Biochemist: The target is a HicB-like antitoxin of toxin-antitoxin system domain-containing protein, from Bacteria candidate phyla.

Target sequence: MKVLNYNVYLQKAEEGGFIVSAPALPGCSTQGETKEKALAMIKDAIEGYIASLKKHREPIPTDKAEIEKVSVSV

Starting antibody Fv, numbered sequentially along each chain: VH: DVQLVESGGGLVQPGGSRKLSCAASGFTVIDYSMHWVRQAPEMGLEWVAYIYKEENFQYYGDTVKGRFTISRDNPKNTLFLQMTSLRSEDTAMYYCAREGDGEKYGHRTIAYWGQGTSVTVSS VL: NIMLTQSPSSLAVSAGERVTMSCKSTQSLSIFGGRIDLLAWYQQKPGQSPKLLIYWASDRASGVPDRFTGSGSGTDFTLTINSVQPEDLAVYYCHQSKDSSTFGGGTKLEIK

Predicted structure:
């Protein structure tokens, strides 16, 4: 069993709840009513995404990105 | 080998309650999303409920929401369906089922099914 | 709610004939930027539990003969049996898992 790690981007939706995506896996996104549900759902989505890559013999991206916050004056 | 054995069906009066059990072997229930699916006599399949793996998130079909509760007992490796306020239209064969492994059976499928337990709601 | 409409409701063919059946969804079942469709096909033989045949619209489950072919995308899907065998007598259900879970009404296949 191999563990892969992916950064996820979590955003509060305008209607309530959360939208979450995995930038290293283009098109991999989902949502949930709570942060906990959204995180569970993106984990499930990532697993499905990777399964589709394996089934179709596509490379599995690794996520080596770092997330940094920068301040700017405007 | 994955096996799912349902029990607890039978005859019940309208308005009554019944708790179905599904004994699982060959896998650990917390590791997989689990389903209940029913089939009324001479009718098609109707999805009833789903409990998410690893977490206690439950989802229900519109026809049973508020009356049925899906749960599991992880030490006993058993899935349950608690049914209340039963109606004649709840008469059906009830199947316990497990999601498929994503690589082998794809994402969000219902790959393993039990033999079913019959519930009859009648006066 | 996503609804699935199957057609025809029943059909009868001779062994060896080619059969097609349709499943139409009220909403697109595509996910992951169009990489897959969350549409599956199940076979239920008389007196038996359902069996997964096709997942992701077109991938055969393990042990399923290659005469079974799924096709389509988005909202329109087809199950094809290229040379029907007597043991294919069953009801065939489509199923979506994009939003909750929904089965179609089924297509009953009879062998003349």
């Amino acid at each position: 069993m191999k563990v892969l790690n992916y950064n996820v981007y979590l955003q509060k939706a305008e209607e309530g709840g959360f939208i979450v995506s995995a930038p290293a896996l283009p098109g991999c996104s989902t949502q949930g009513e709570t942060k906990e549900k959204a995180l569970a759902m993106i984990k499930d989505a990532i697993e499905g995404y990777i399964a589709s890559l394996k089934k179709h013999r596509e490379p599995i991206p690794t996520d080596k990105a770092e997330i940094e916050k920068v301040s700017v004056s405007v | 080998d994955v096996q799912l054995v349902e029990s607890g069906g039978g005859l019940v009066q309208p308005g009554g309650s019944r708790k179905l059990s599904c004994a699982a072997s060959g896998f650990t229930v917390i590791d997989y999303s689990m389903h209940w699916v029913r089939q009324a006599p001479e009718m098609g399949l109707e999805w009833v409920a789903y409990i998410y793996k690893e977490e206690n998130f439950q989802y229900y079909g519109d026809t049973v929401k508020g009356r049925f509760t899906i749960s599991r007992d992880n030490p006993k490796n058993t899935l349950f369906l608690q049914m209340t306020s039963l109606r004649s239209e709840d008469t059906a064969m009830y199947y316990c089922a497990r999601e498929g492994d994503g690589e082998k059976y794809g994402h969000r499928t219902i790959a393993y099914w039990g033999q079913g337990t019959s519930v009859t709601v009648s006066s | 709610n996503i609804m699935l409409t199957q057609s025809p409701s029943s059909l009868a063919v001779s062994a060896g004939e080619r059969v097609t059946m349709s499943c139409k969804s009220t909403q697109s079942l595509s996910i992951f930027g169009g990489r897959i469709d969350l549409l599956a096909w199940y076979q239920q033989k008389p007196g038996q539990s359902p069996k997964l045949l096709i997942y992701w619209a077109s991938d055969r489950a393990s042990g399923v003969p290659d005469r079974f072919t799924g096709s389509g995308s988005g909202t329109d899907f087809t199950l094809t049996i290229n040379s029907v065998q007597p043991e294919d007598l069953a009801v065939y259900y489509c199923h979506q898992s994009k939003d909750s879970s929904t089965f179609g009404g089924g297509t009953k296949l009879e062998i003349k």

Structural biologist: None of these binders has been made or tested, so every structure and binding effect is a prediction.

Biochemist: The first candidate changes heavy-chain Phe57 to Arg, light-chain Arg35 to Asn and light-chain Trp56 to His. What do the original residues touch?

Structural biologist: Phe57 lies against target Glu36, Lys37 and Ala40. Arg35 meets target Tyr49 and pairs with Glu58, while Trp56 covers target Ala51, Ser52 and Lys55. The predicted effect is strongly negative. The candidate cannot be placed reliably, so the contacts offer no explanation, and the starting design remains the template.

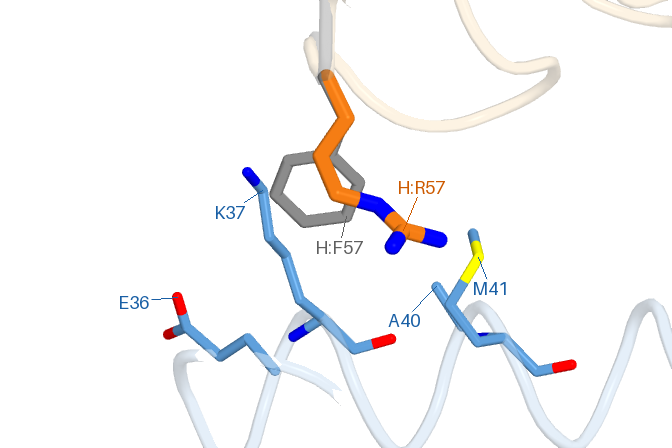
Heavy-chain Phe57 to Arg, overlaid on the earlier pose near target Glu36, Lys37, Ala40 and Met41, with the old side chain gray, the new one orange and target residues blue. Throughout, dashed lines are the polar contacts of just the one model drawn; the text follows the consensus of the predictions, so the two can differ.

Biochemist: What about heavy-chain Glu103 to Ile, with light-chain Phe32 to Lys and Arg35 to Tyr?

Structural biologist: Glu103 forms a salt bridge with target Lys54, and Phe32 nestles against target Cys28, Ala45, Gly48 and Tyr49. This scores far below the template, with no dependable pose. Putting a charge on that largely nonpolar patch may be costly, as may giving up the salt bridges.

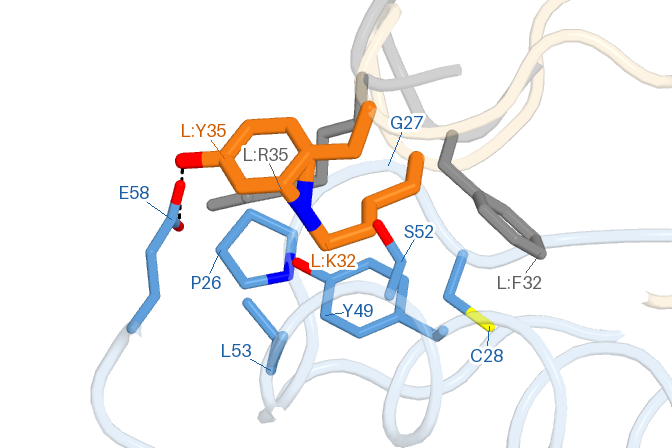
Light-chain Phe32 to Lys and Arg35 to Tyr, near target Cys28, Tyr49 and Glu58.

Biochemist: And heavy-chain Tyr52 to Arg, with light-chain Phe32 to Leu and Arg35 to Val?

Structural biologist: Tyr52 hydrogen-bonds to the backbone of target Ala40 and rests against Ala40, Met41 and Asp44. The set is predicted to be severely damaging, and its placement is uncertain. Leucine keeps position 32 nonpolar, but I cannot separate its effect from the others.

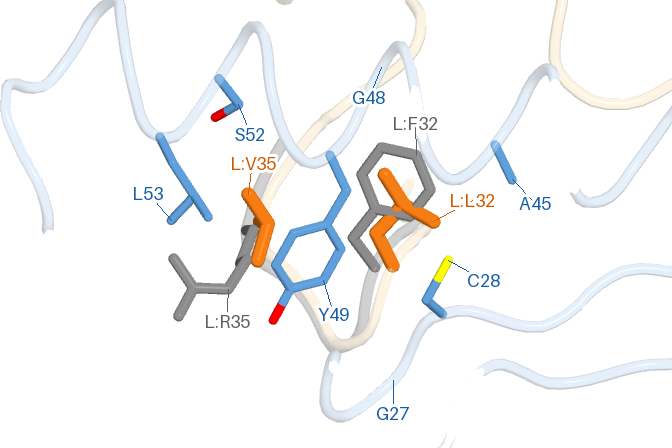
Light-chain Phe32 to Leu and Arg35 to Val, near target Cys28, Ala45, Gly48 and Tyr49.

Biochemist: How about heavy-chain Glu54 to Met, with light-chain Ile36 to Ser and Tyr55 to Trp?

Structural biologist: Glu54 pairs with target Lys43, Ile36 grazes target Ser52, and Tyr55, in the framework, hydrogen-bonds to target Lys55. Predicted affinity is lower. Met54 makes no lasting contact, Ser36 still grazes Ser52, and Trp55 only brushes Lys55. Heavy-chain Glu103 also loses its salt bridge, so the missing polar partners probably account for the drop.

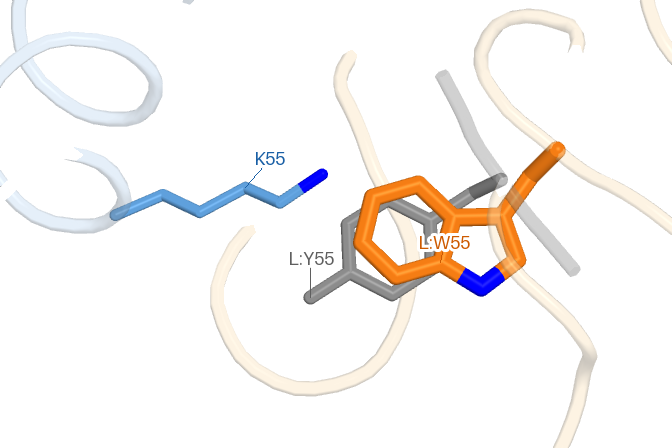
Light-chain Tyr55 to Trp, beside target Lys55.

Biochemist: Suppose heavy-chain Tyr52 goes to Leu and light-chain Trp56 to His.

Structural biologist: Those rings sit by target Ala40 and Ala51, respectively. The pair is predicted to be neutral, and the template stays. Leu52 keeps the packing without the hydrogen bond, while His56 disengages. Heavy-chain His107 and Arg108 lose polar bonds to target Asp44, but heavy-chain Gln58 and Tyr59 reach target Lys37, perhaps compensating.

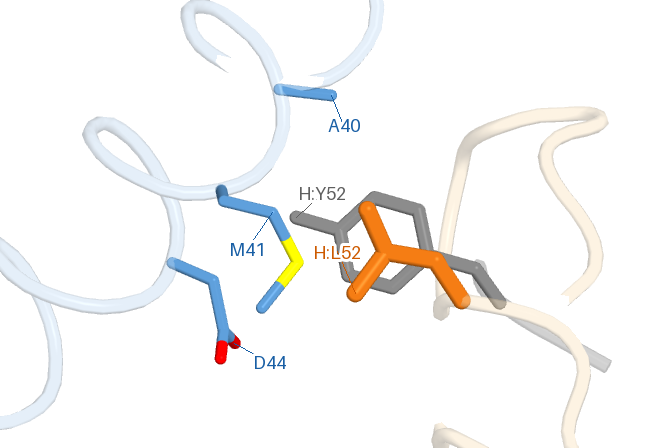
Heavy-chain Tyr52 to Leu, beside target Ala40, Met41 and Asp44.

Biochemist: What comes of heavy-chain Gly102 to Phe, with light-chain Phe32 to Met and Trp56 to Tyr?

Structural biologist: Gly102 just skims target Ala51, whereas Phe32 and Trp56 make broad contacts around target Tyr49 and Ser52. The combination scores far below the template and has no trustworthy pose. Since Trp56 could be replaced in the previous candidate, I suspect the loss of Phe32, though nothing isolates it.

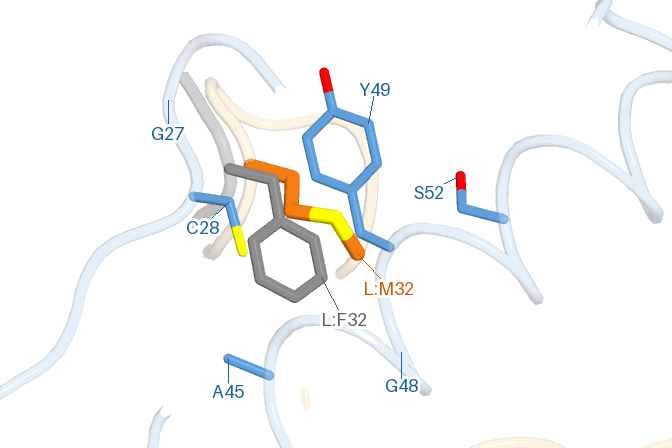
Light-chain Phe32 to Met, near target Cys28, Ala45, Gly48 and Tyr49.

Biochemist: And heavy-chain Phe57 to Tyr, with light-chain Phe32 to Lys and Gly33 to Ala?

Structural biologist: Phe57 sits by target Lys37, Phe32 by target Tyr49, and Gly33 lightly touches target Gly27. This is predicted to be highly deleterious, again without a reliable pose. Every candidate lacking Phe32 has fared this way, suggesting that its flat ring suits the surface left open by the small target residues Ala45 and Gly48.

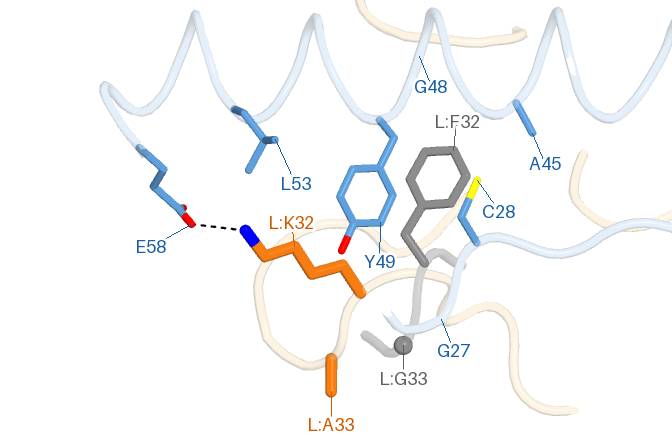
Light-chain Phe32 to Lys and Gly33 to Ala, near target Gly27, Cys28 and Tyr49.

Biochemist: What happens with heavy-chain Ser33 to Phe and Gly102 to Trp?

Structural biologist: Ser33 has no lasting contact, and Gly102 only skims target Ala51. The pair is predicted to be beneficial and becomes the template. Phe33 leans on target Asp44. Trp102 hydrogen-bonds to that aspartate, including its backbone, and covers target Glu47, Gly48 and Ala51. Light-chain Arg35 also reaches target Leu53 and His56. The rings probably fill unused space along the target helix, outweighing a few contacts lost nearby.

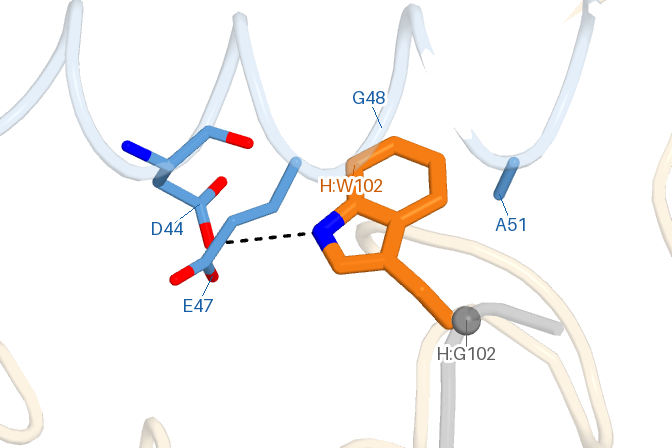
Heavy-chain Gly102 to Trp, beside target Asp44, Glu47, Gly48 and Ala51.

Biochemist: On that template, what about heavy-chain Lys53 to Arg, Asp101 to Ser and His107 to Tyr?

Structural biologist: Lys53 forms salt bridges with target Asp44 and Glu47, Asp101 has no stable partner, and His107 hydrogen-bonds to Asp44. Predicted affinity is higher, so all three are carried forward. Arg53 keeps the salt bridges, although it approaches the like-charged target Lys43. Tyr107 spreads across target Asp44, Ala45 and Gly48, and Ser101 stays unengaged. Broader packing and less negative charge near an acidic patch may help, even though both 107 and Trp102 lose their hydrogen bonds.

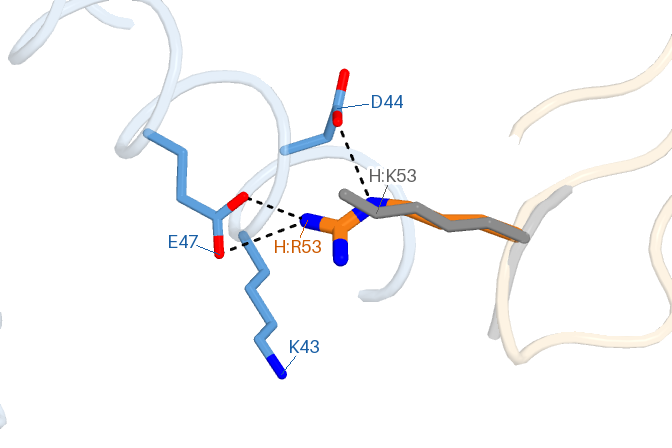
Heavy-chain Lys53 to Arg, beside target Lys43, Asp44 and Glu47.

Biochemist: Then heavy-chain Trp102 to Gly and Tyr107 to Ile?

Structural biologist: Trp102 now rests on target Glu47 and Ala51, and Tyr107 on Asp44, Ala45 and Gly48. The predicted effect is negative. Gly102 hardly reaches its neighbors and Ile107 loses Ala45, so less of the helix is probably covered.

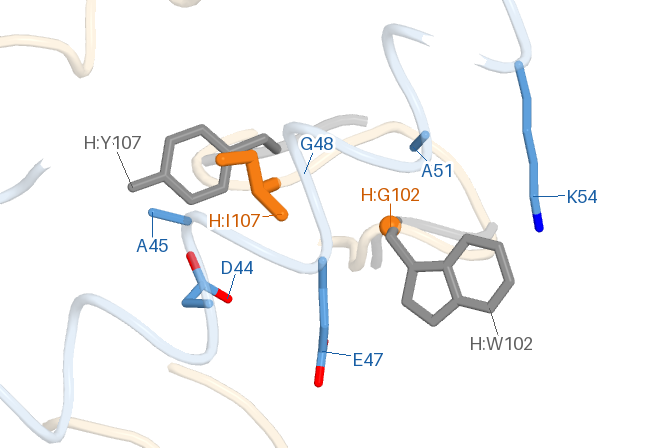
Heavy-chain Tyr107 to Ile and Trp102 to Gly, near target Asp44, Ala45, Glu47, Gly48 and Ala51.

Biochemist: What if heavy-chain Trp102 to Gly comes with heavy-chain Ile30 to Gly and light-chain Ser100 to Asp?

Structural biologist: Of these, only Trp102 steadily touches the target. The candidate scores below the template. Gly102 merely brushes target Ala51, the other two remain out of contact, and heavy-chain Phe33 loses its hold on target Met41. The missing tryptophan is the likeliest cause, though indirect effects are possible.

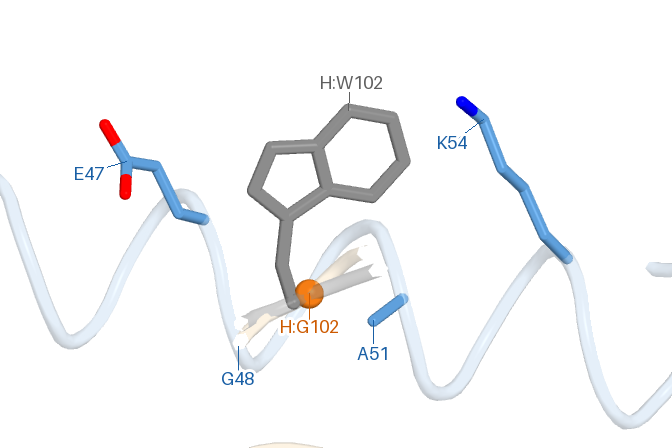
Heavy-chain Trp102 to Gly, near target Glu47, Gly48 and Ala51.

Biochemist: How do heavy-chain Phe33 to Tyr, Tyr52 to His and Tyr107 to Ile fare?

Structural biologist: Phe33 contacts target Met41 and Asp44, Tyr52 contacts Ala40 and Met41, and Tyr107 spans Asp44, Ala45 and Gly48. Predicted affinity is much lower. Tyr33 hydrogen-bonds to Asp44 but leaves Met41, His52 keeps only glancing contacts, and Ile107 shifts to target Glu47. A new hydrogen bond apparently cannot repay so much lost nonpolar packing.

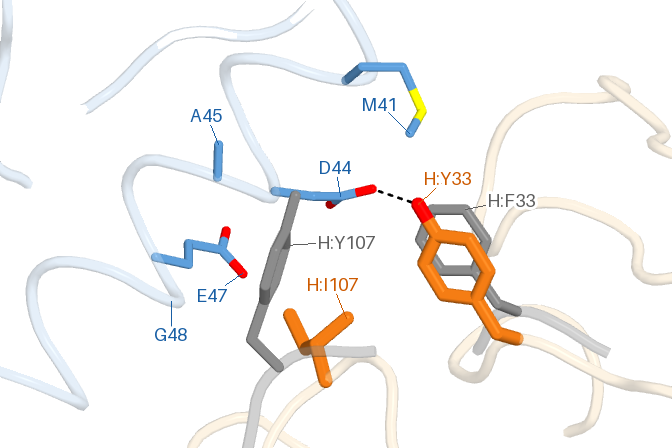
Heavy-chain Tyr107 to Ile and Phe33 to Tyr, near target Met41, Asp44, Ala45 and Glu47.

Biochemist: And heavy-chain Phe57 to Val, Tyr59 to Arg and Arg108 to Thr?

Structural biologist: Phe57 covers target Glu36, Lys37 and Ala40, Tyr59 lies along Lys37, and Arg108 grazes target Met41 and Asp44. The set is predicted to be deleterious. Val57 touches Lys37 and Met41, while Arg59 and Thr108 find no partner. Heavy-chain Tyr52 loses its packing and Arg53 its bridge to Asp44, suggesting that the whole CDR-H2 loop sits less well.

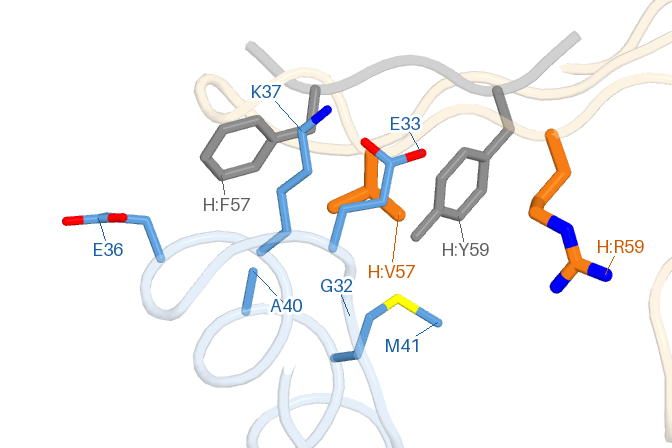
Heavy-chain Phe57 to Val and Tyr59 to Arg, near target Glu36, Lys37, Ala40 and Met41.

Biochemist: What about heavy-chain Tyr59 to Asn and Arg108 to Ser?

Structural biologist: Tyr59 starts against target Lys37, with Arg108 on the fringe of Met41 and Asp44. This scores below the template. Asn59 scarcely reaches Lys37 and Ser108 makes no lasting contact. A ring may suit the lysine's hydrocarbon stem, or the arginine's charge may help near Asp44; these candidates cannot distinguish the two.

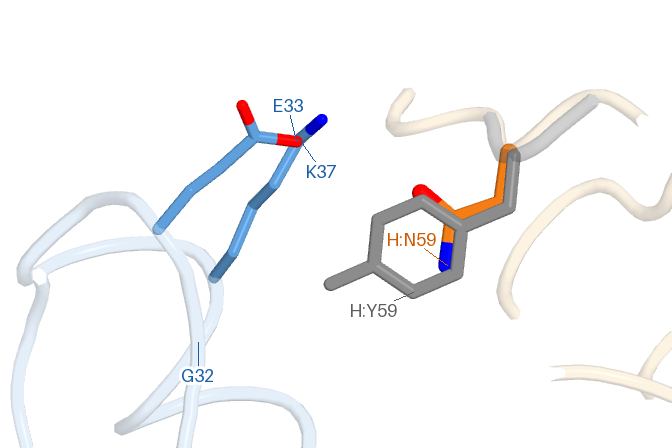
Heavy-chain Tyr59 to Asn, near target Glu33 and Lys37.

Biochemist: Take heavy-chain Trp102 to Gly and Glu103 to Tyr, with light-chain Gly33 to Phe.

Structural biologist: Trp102 lies on target Glu47 and Ala51, Glu103 no longer has a steady partner, and Gly33 skims target Gly27. The combination is predicted to be damaging. Phe33 of the light chain gains target Pro26 and Gly27, but Tyr103 only grazes target Lys54 and Gly102 only Ala51. These peripheral additions seem not to make up for the tryptophan.

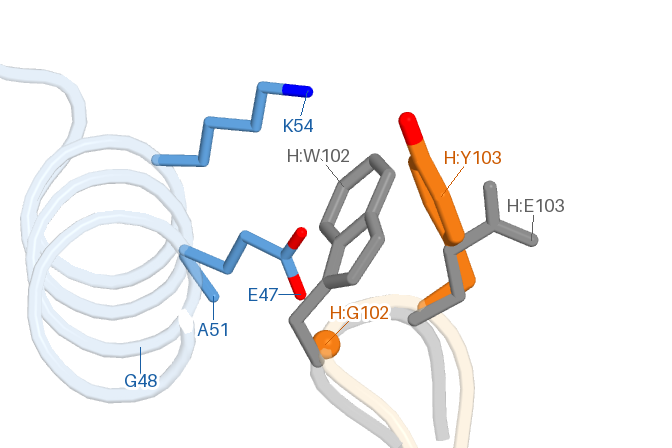
Heavy-chain Trp102 to Gly and Glu103 to Tyr, near target Glu47, Ala51 and Lys54.

Biochemist: And heavy-chain Thr109 to Val, with light-chain Ser58 to Asp and Ser100 to Pro?

Structural biologist: Ser58, in CDR-L2, lightly touches target Lys55, and the others have no stable contact. The set is predicted to be advantageous and becomes the template. Asp58 forms a salt bridge with Lys55, the most visible explanation. Val109 and Pro100 stay off the target, though they might influence loop shape.

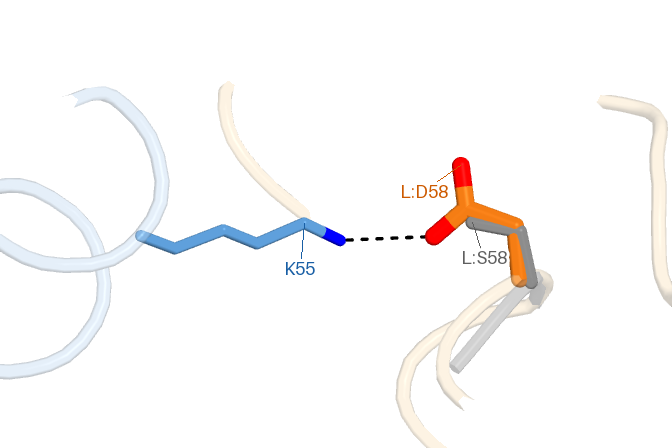
Light-chain Ser58 to Asp, beside target Lys55.

Biochemist: Which design is best overall?

Structural biologist: That one. It carries heavy-chain Phe33, Arg53, Ser101, Trp102, Tyr107 and Val109, plus light-chain Asp58 and Pro100. Its predicted affinity is far higher than the starting design's, although the modelled interface is only moderately confident.

Its sequence is: VH: DVQLVESGGGLVQPGGSRKLSCAASGFTVIDYFMHWVRQAPEMGLEWVAYIYREENFQYYGDTVKGRFTISRDNPKNTLFLQMTSLRSEDTAMYYCAREGSWEKYGYRVIAYWGQGTSVTVSS VL: NIMLTQSPSSLAVSAGERVTMSCKSTQSLSIFGGRIDLLAWYQQKPGQSPKLLIYWADDRASGVPDRFTGSGSGTDFTLTINSVQPEDLAVYYCHQSKDPSTFGGGTKLEIK

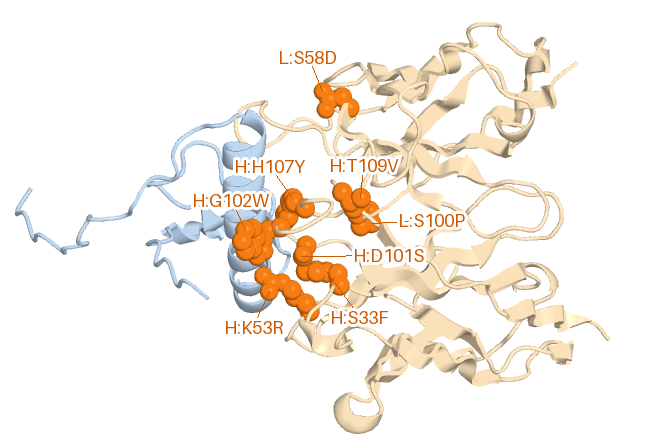
The whole final complex, with the target pale blue, the binder pale orange and side chains that differ from the start as orange spheres.

Biochemist: So what does this target want from a binder?

Structural biologist: The predictions favor large, mostly aromatic side chains along the target's helical face. Heavy-chain Phe57 and Tyr59 flank target Lys37, heavy-chain Phe33 and Tyr52 cover target Met41, and heavy-chain Trp102 meets target Glu47. Heavy-chain Tyr107 and light-chain Phe32 share the surface at target Ala45 and Gly48.

They also favor matched charges: heavy-chain Arg53 with target Asp44 and Glu47, heavy-chain Glu54 with target Lys43, light-chain Arg35 with target Glu58, and light-chain Asp58 and Asp59 with target Lys55.

Leucine at heavy-chain 52 and histidine at light-chain 56 appear tolerable together in the starting design. The predictions argue against replacing light-chain Phe32 or Arg35, shrinking heavy-chain Trp102 or Tyr107, or trading packing around target Met41 for polar groups. Because the replacements all come in combinations, each single-position preference remains an inference.